# Designing a nanobody against a Thermus YlxR domain-containing protein

The target is a YlxR domain-containing protein from Thermus.

Target sequence: MKHVPIRMCVACRRRRPKGELLRILVTEEGFVIDPSGKRPGRGAYVCPDSPECRSEKRLRRFAGAKARALAEALAAYLGGEDGQGKDLPAG

Starting nanobody, numbered sequentially along its chain: DVQLVESGGGLVQPGGSLRLSCAASGDGIVIIRAGWYRQAPGKQRELVATITAMGSTKYADSVKGRFTISRDNAKNTVYLQMNSLRPEDTAVYYCNARVINPSLRKASYWGQGTLVTVSS

Predicted starting complex, target first:
């Protein structure tokens, strides 16, 4: 029998299989988005498929003063700022 | 500080294959989007392929079906598999990546380039 690790999203507090969540590495300097899930250190988890779980309001209990910066980084990584190359040079 | 290091270029006969790598150095770096570009002598740099954080890809028409962009998040590396190479693919290949740095800010970087020569 294989078991599936369960983790809690720090924003909405729902429990989900670990593989369905995006890992955030917690460091002394702040937070690192860890899509591999393999970086050493203490991890926290957020739902990648729910925009409310990357809002500043929902992240404030977890991230405190860094909640806005974390929300903006998660939105850039997961979200609709993809602009079809607006973030990359034309040539 | 972040550096992108391309590797994998070289001399190859037409019809051959090469795999380019673009490795991002630096602790706490995550790649949002990346692209491969190329510049042939006397020509402007052109976009070859792009890949997003979620794995969506786009290709220049001239390389569709022959080139494949991919990424490995564990290694912070982006790849370009180049098959069925032609003399007109001869160029210096560059990667560009938009990253989130340890301060949770976005930044963009270019690699140094790696030369691909396809000689008939």
């Amino acid at each position: 029998m294989k078991h599936v690790p369960i983790r809690m999203c720090v924003a909405c507090r729902r429990r989900r299989p670990k593989g369905e969540l995006l890992r955030i590495l917690v460091t002394e300097e702040g937070f690192v988005i860890d899509p591999s899930g393999k970086r050493p250190g203490r991890g926290a988890y957020v739902c990648p498929d729910s925009p409310e779980c990357r809002s500043e309001k929902r992240l404030r209990r977890f991230a405190g003063a860094k909640a806005r910066a974390l929300a903006e980084a998660l939105a850039a990584y997961l979200g609709g700022e993809d602009g079809q190359g607006k973030d990359l040079p034309a040539g | 500080d972040v550096q992108l290091v391309e590797s994998g270029g070289g001399l190859v006969q037409p019809g051959g294959s090469l795999r380019l790598s673009c490795a991002a150095s630096g602790d706490g770096i995550v790649i949002i989007r990346a692209g491969w570009y190329r510049q042939a002598p006397g020509k402007q740099r052109e976009l070859v392929a792009t890949i997003t954080a979620m794995g969506s890809t786009k290709y220049a028409d001239s390389v569709k079906g022959r080139f494949t962009i991919s990424r490995d998040n564990a290694k912070n590396t982006v790849y370009l598999q180049m098959n069925s190479l032609r003399p007109e693919d001869t160029a210096v290949y560059y990667c560009n990546a938009r990253v989130i740095n340890p301060s949770l800010r976005k930044a963009s970087y270019w690699g140094q380039g790696t030369l691909v020569t396809v000689s008939s």

All structures and binding effects here are computed predictions, not laboratory measurements.

## Gly28 to Leu

In the binder's CDR1 loop, Gly28 only grazes target Val32 and Arg39. What happens when it becomes leucine?

Computed binding goes up, and this mutant replaces the starting design as the reference, the best design so far. Leu28 rests against target Val32, probably supplying nonpolar surface that glycine lacks. Binder Pro102 also gains contacts with target Glu29 and Val32 and a backbone hydrogen bond to Phe31, while some contacts with target Ala76 and Asp87 disappear.

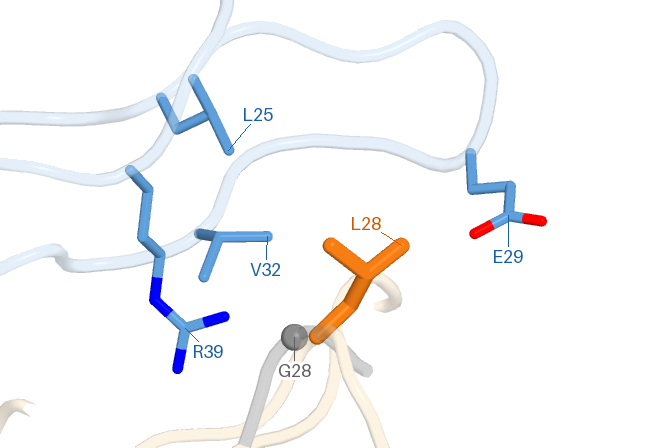
Gly28 to Leu near target Glu29, Val32 and Arg39, with the old side chain gray, the new one orange and target residues blue. Dashes in these pictures mark polar contacts in a single prediction; the discussion ignores those that don't recur across predictions.

## Val30 to Ile and Lys106 to Ile

Binder Val30 in CDR1 sits against target Ile33, Pro35 and Tyr77, while Lys106 in CDR3 brushes target Ala76. How does isoleucine fare at both positions?

The mutant is a poorer predicted binder and is set aside. Both isoleucines keep the old partners, but binder Pro102 loses its contact with target Glu29 and its hydrogen bond to Phe31. The loops may have shifted, though neither mutation can be singled out.

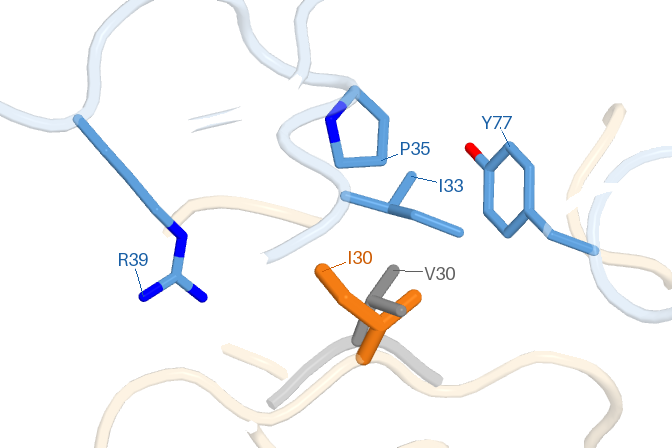
Val30 to Ile beside target Ile33, Pro35 and Tyr77.

## Leu104 to Ile

Leu104 in the binder's CDR3 nestles among target Phe31, Ala69, Leu70 and Ala73. What does its isomer, isoleucine, do there?

Computed binding goes down sharply, so Leu104 stays. The mutant cannot be placed reliably on the target. Isoleucine branches closer to the backbone, which suggests that this largely helical, nonpolar patch selects for shape as well as hydrophobicity.

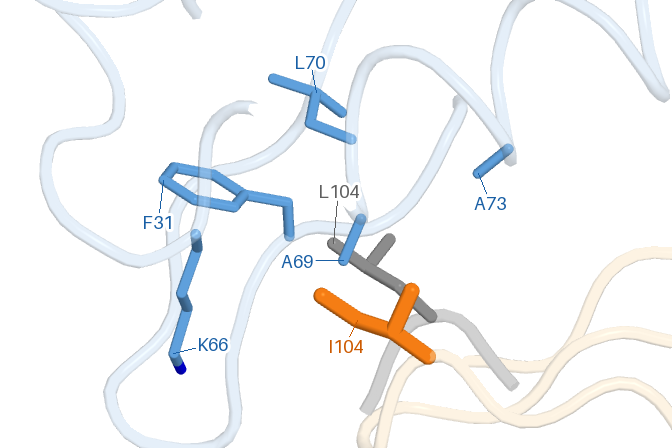
Leu104 to Ile, overlaid on the earlier pose, with target Phe31, Ala69, Leu70 and Ala73.

## Ala53 to Tyr and Ile100 to Val

Binder Ala53 in CDR2 touches target Tyr77, and Ile100 in CDR3 touches Ala73 on the same target helix. What if the first grows to tyrosine and the second shrinks to valine?

The pair ranks far lower and is dropped. No dependable binding arrangement emerges. Tyrosine might crowd the helix, or valine might leave a gap, but the effects cannot be separated.

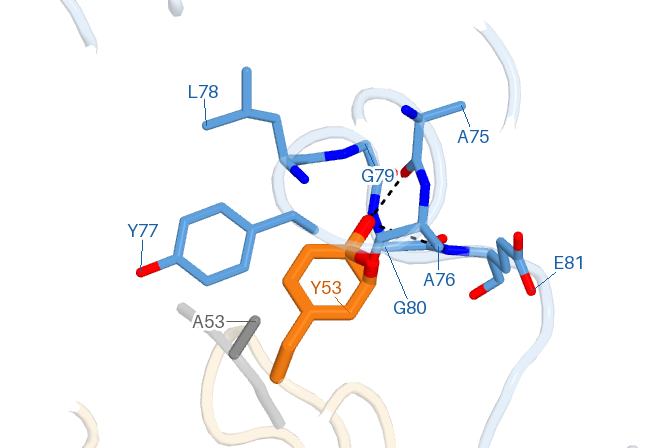
Ala53 to Tyr near target Ala76, Tyr77 and Leu78.

## Leu28 to Asp and Ile31 to Arg

In the binder's CDR1, Leu28 leans on target Val32 and Ile31 skims target Tyr77. How do charged side chains, aspartate and arginine, compare?

This mutant is predicted to bind much more weakly, and the reference stands. Its position on the target is uncertain. Putting a charge against nonpolar Val32 is plausibly costly, although the arginine could also contribute.

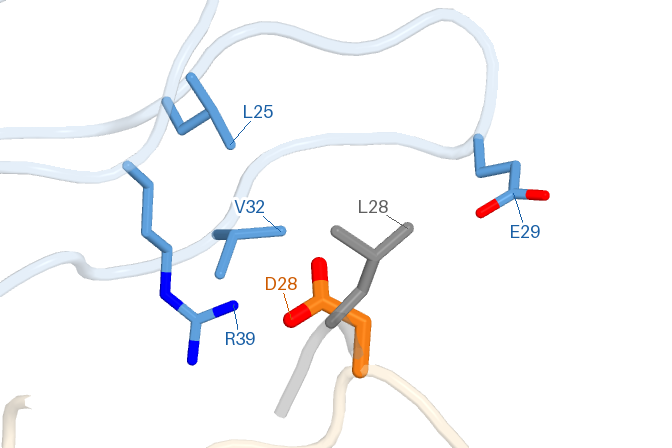
Leu28 to Asp, overlaid on the earlier pose, near target Glu29, Val32 and Arg39.

## Ile32 to Val and Arg98 to Val

Binder Ile32 in CDR1 contacts target Tyr77, whereas Arg98 in CDR3 has no consistent partner in the reference. What follows when both become valine?

The mutant is predicted to bind more tightly and becomes the reference. Binder Val32 still meets target Tyr77, and Val98 lies against target Asp87. Binder Lys106 gains a salt bridge to that aspartate, and binder Arg33 a hydrogen bond to the backbone of target Ala76. Removing a long, unpaired arginine may let nearby positive side chains settle, but the credit belongs to the pair.

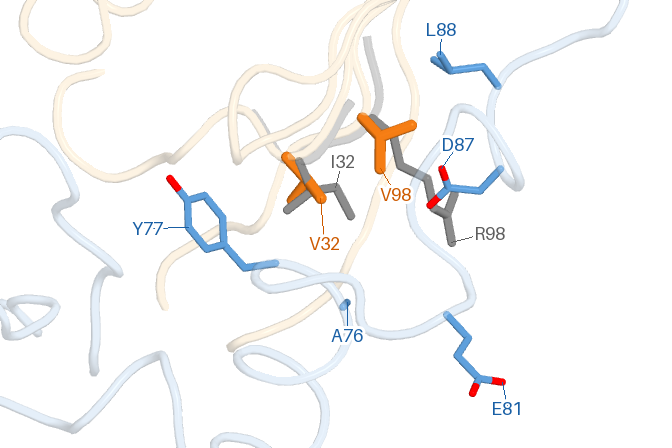
Ile32 to Val and Arg98 to Val with target Ala76, Tyr77 and Asp87.

## Ala34 to Leu and Asn96 to Gly

Binder Ala34 in CDR1 lightly touches Leu88 in the target's tail, and Asn96 in CDR3 rests on target Pro89. What is the effect of leucine at 34 with glycine at 96?

Computed binding goes far down, and neither mutation is kept. Leu34 finds no stable partner, Gly96 only grazes target Leu88, and binder Arg33 loses its contacts with target Ala76 and Leu88. Added bulk, lost support for Pro89, or both could be responsible.

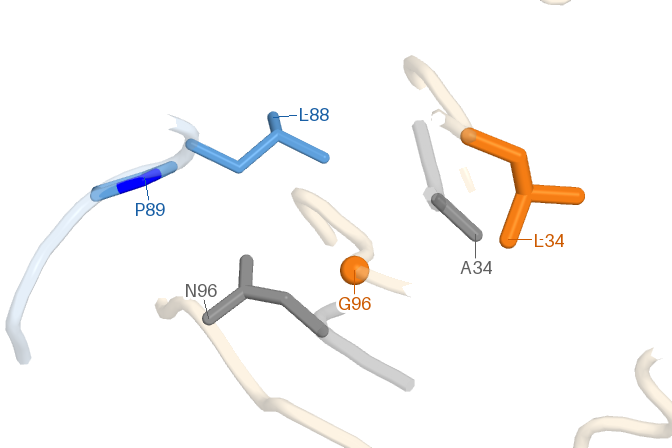
Ala34 to Leu and Asn96 to Gly beside target Leu88 and Pro89.

## Arg33 to Tyr and Ile100 to Val

Arg33 in the binder's CDR1 forms a salt bridge with target Asp87, touches Leu88 and hydrogen-bonds to the Ala76 backbone. Binder Ile100 contacts target Ala73. How do tyrosine and valine perform in their places?

The mutant ranks lower and is not carried forward. Tyr33 preserves the hydrogen bond and packing but cannot form the salt bridge, while Val100 scarcely reaches Ala73. Either loss could explain the decline.

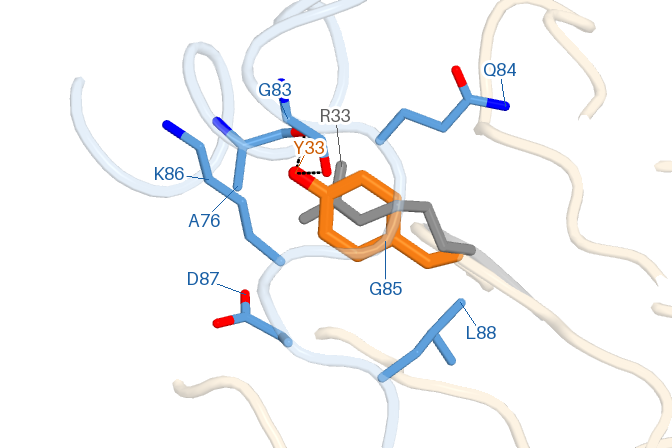
Arg33 to Tyr near target Ala76, Asp87 and Leu88.

## Met54 to Arg

Met54 in the binder's CDR2 makes only glancing contact with target Leu78. What does arginine do here?

Computed binding is about unchanged, so the reference keeps methionine. The new arginine lies near the target's own Arg54. Like charges repel, but this position may be exposed enough for that to matter little.

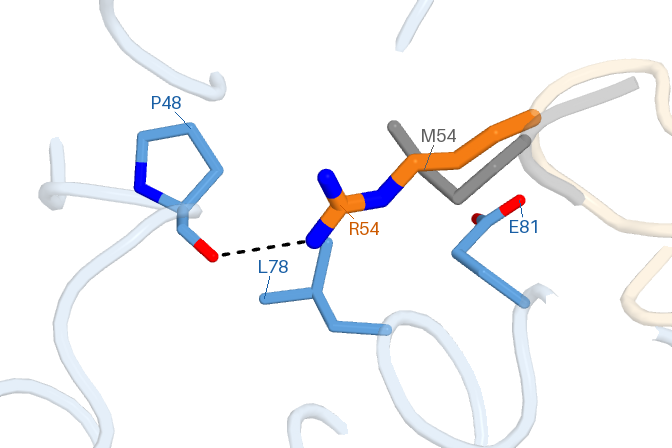
Met54 to Arg near target Pro48, Leu78 and Glu81.

## Leu28 to Met and Leu104 to Asp

Binder Leu28 now touches target Glu29 and Val32, while Leu104 covers target Phe31, Ala69, Leu70 and Ala73. What comes of methionine at 28 and aspartate at 104?

The result is a much poorer predicted binder, which is discarded. Met28 retains only the Val32 contact, and Asp104 has no lasting contact with the target. A charge facing the nonpolar patch is the likelier cause, though it is not tested alone.

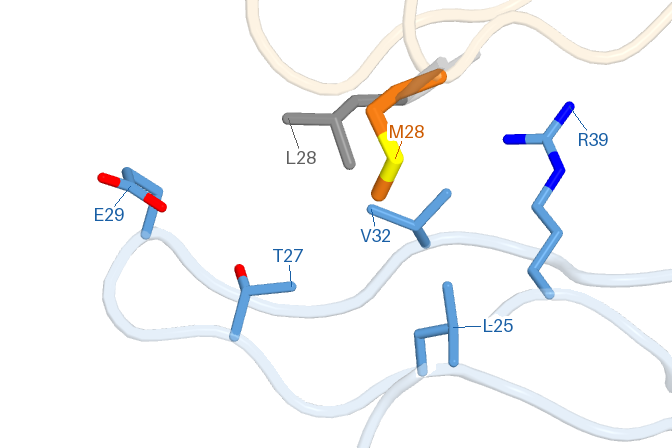
Leu28 to Met beside target Glu29 and Val32.

## Pro102 to Ala

Pro102 in the binder's CDR3 lies against target Glu29 and Val32. What happens with alanine instead?

The mutant ranks far lower, leaving the reference as it is. No trustworthy complex is predicted, so contacts cannot explain the drop. Proline restricts the backbone and may help hold this loop in shape.

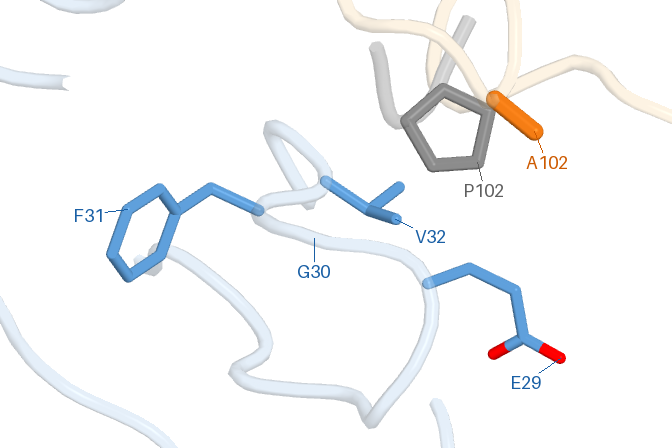
Pro102 to Ala, overlaid on the earlier pose, with target Glu29, Phe31 and Val32.

## Pro102 to Ala and Arg105 to Leu

While binder Pro102 touches target Glu29 and Val32, its CDR3 neighbor Arg105 has no regular target partner. What if alanine at 102 comes with leucine at 105?

Computed binding goes up, and both mutations enter the reference. Ala102 touches target Glu29 and forms a backbone-to-backbone hydrogen bond with Phe31, in a target strand. Leu105 makes no persistent target contact, yet it is all that distinguishes this mutant from the previous one. It may act indirectly, through loop shape or charge, so that proline is no longer needed.

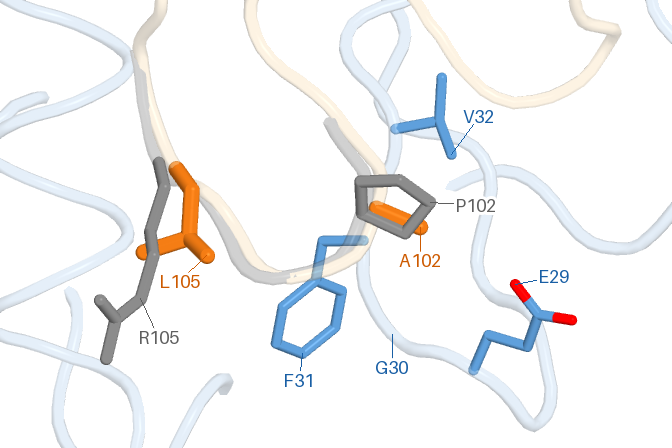
Pro102 to Ala and Arg105 to Leu with target Glu29, Phe31 and Val32.

## Ala34 to Phe

Binder Ala34 is just within reach of target Leu88. How does an aromatic ring fare there?

This mutant is predicted to bind far more weakly, and alanine stays. No reliable placement on the target is found, perhaps because the ring has too little room between the nanobody and the target's tail.

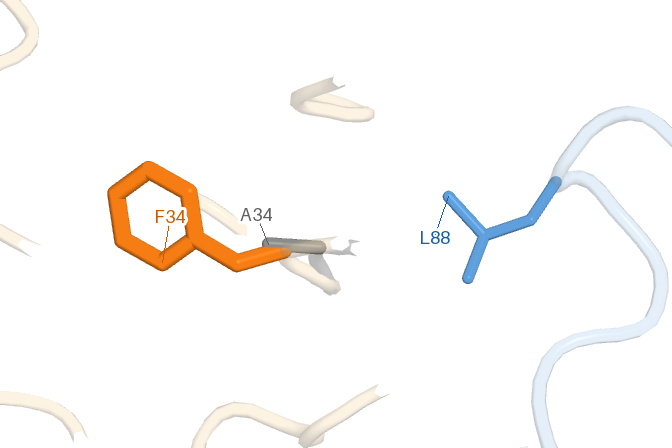
Ala34 to Phe, overlaid on the earlier pose, beside target Leu88.

## Ala53 to Gly and Ser56 to Gly

In the binder's CDR2, Ala53 rests on target Tyr77 and Ser56 brushes target Gln84. What does removing both side chains do?

The mutant ranks about level with the reference, which is retained. Gly53 hydrogen-bonds through its backbone to Tyr77, and Gly56 grazes target Gly83. Binder Arg33 trades its salt bridge with target Asp87 for contacts with Lys86. Gains and losses seem to cancel.

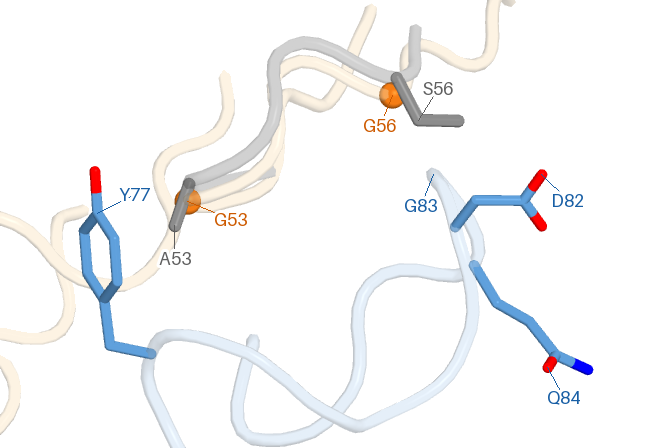
Ala53 to Gly and Ser56 to Gly near target Tyr77, Gly83 and Gln84.

## Asn96 to Met and Ile100 to Tyr

Binder Asn96 meets target Pro89, and Ile100 meets target Ala73. How do the larger methionine and tyrosine compare?

Computed binding hardly moves, and neither is adopted. Met96 contacts target Leu88 instead, and Tyr100 spans target Ala73 and Ala76. Losses elsewhere, including binder Leu104's contact with Ala73, may offset the added packing.

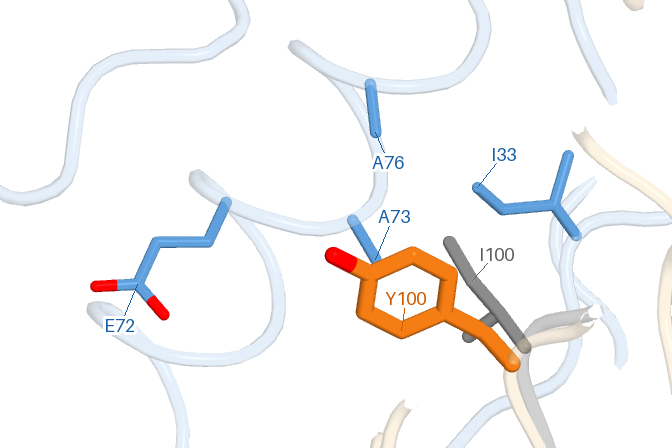
Ile100 to Tyr beside target Ala73 and Ala76.

## Ala34 to Val and Ala102 to Met

Binder Ala34 skims target Leu88, while Ala102 touches target Glu29 and bonds to the Phe31 backbone. What results from valine at 34 and methionine at 102?

The pair makes a far poorer predicted binder and is dropped. Val34 has no steady partner. Met102 reaches target Thr27, Glu29 and Val32 but lacks the backbone bond, and CDR1 loses hydrogen bonds to target Arg39 and Ala76. Either larger side chain might displace the loops.

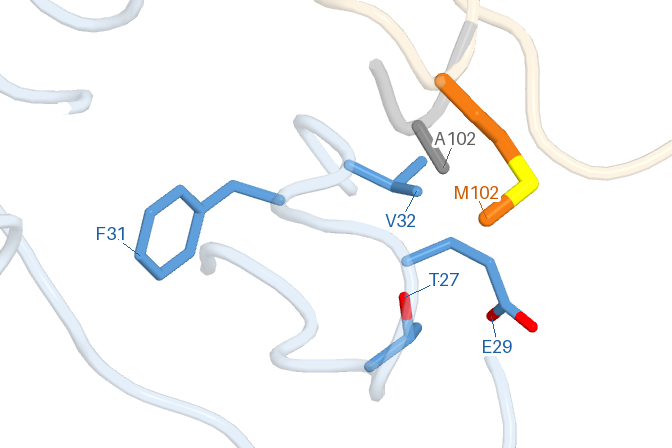
Ala102 to Met among target Thr27, Glu29, Phe31 and Val32.

## Ala34 to Leu

Binder Ala34 has only its faint contact with target Leu88. What does leucine do with no accompanying mutation?

Computed binding goes down steeply, and the reference holds. Leu34 does not engage the target. Binder Arg33 now touches target Glu81 but loses its bonds to Ala76 and Asp87, and binder Asp27 loses its backbone hydrogen bond to target Arg39. Bulk at 34 probably disturbs the surrounding interface, which also fits the valine and phenylalanine mutants.

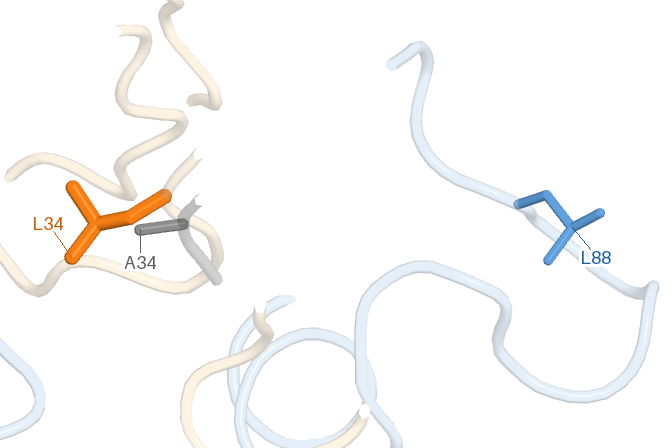
Ala34 to Leu beside target Leu88.

## What this target wants from a binder

The best design combines Gly28 to Leu, Ile32 to Val, Arg98 to Val, Pro102 to Ala and Arg105 to Leu. It ranks far higher than the start, and its interface is predicted with confidence.

Final sequence: DVQLVESGGGLVQPGGSLRLSCAASGDLIVIVRAGWYRQAPGKQRELVATITAMGSTKYADSVKGRFTISRDNAKNTVYLQMNSLRPEDTAVYYCNAVVINASLLKASYWGQGTLVTVSS

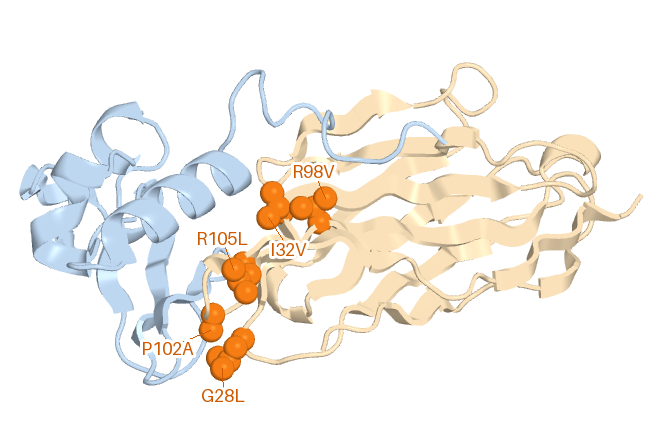
The final complex, with the target pale blue, the binder pale orange and side chains that differ from the start as orange spheres.

The predictions favor well-fitted nonpolar side chains against the target's strand and helix. Binder Leu28 covers target Val32, binder Val30, Val32 and Ala53 surround target Tyr77, and binder Ile100 meets target Ala73. Leucine is preferred at binder position 104, against target Phe31, Ala69, Leu70 and Ala73.

They also favor positive partners for target Asp87, supplied by binder Arg33 and Lys106, with a small neutral Val98 alongside. Binder Tyr37, Asn96 and Trp110 cradle target Pro89, although the two aromatics are never varied. Backbone hydrogen bonds tie binder Asp27 and Ile29 to target Arg39, and binder Ala102 to target Phe31.

In the binder, the predictions argue most clearly against enlarging Ala34, placing isoleucine at 104, or using Ala102 while Arg105 remains. Aspartate at 28 or 104, tyrosine at 33 or 53 and valine at 100 also appear in poorer predicted binders, but only in paired mutations, so those warnings are less certain.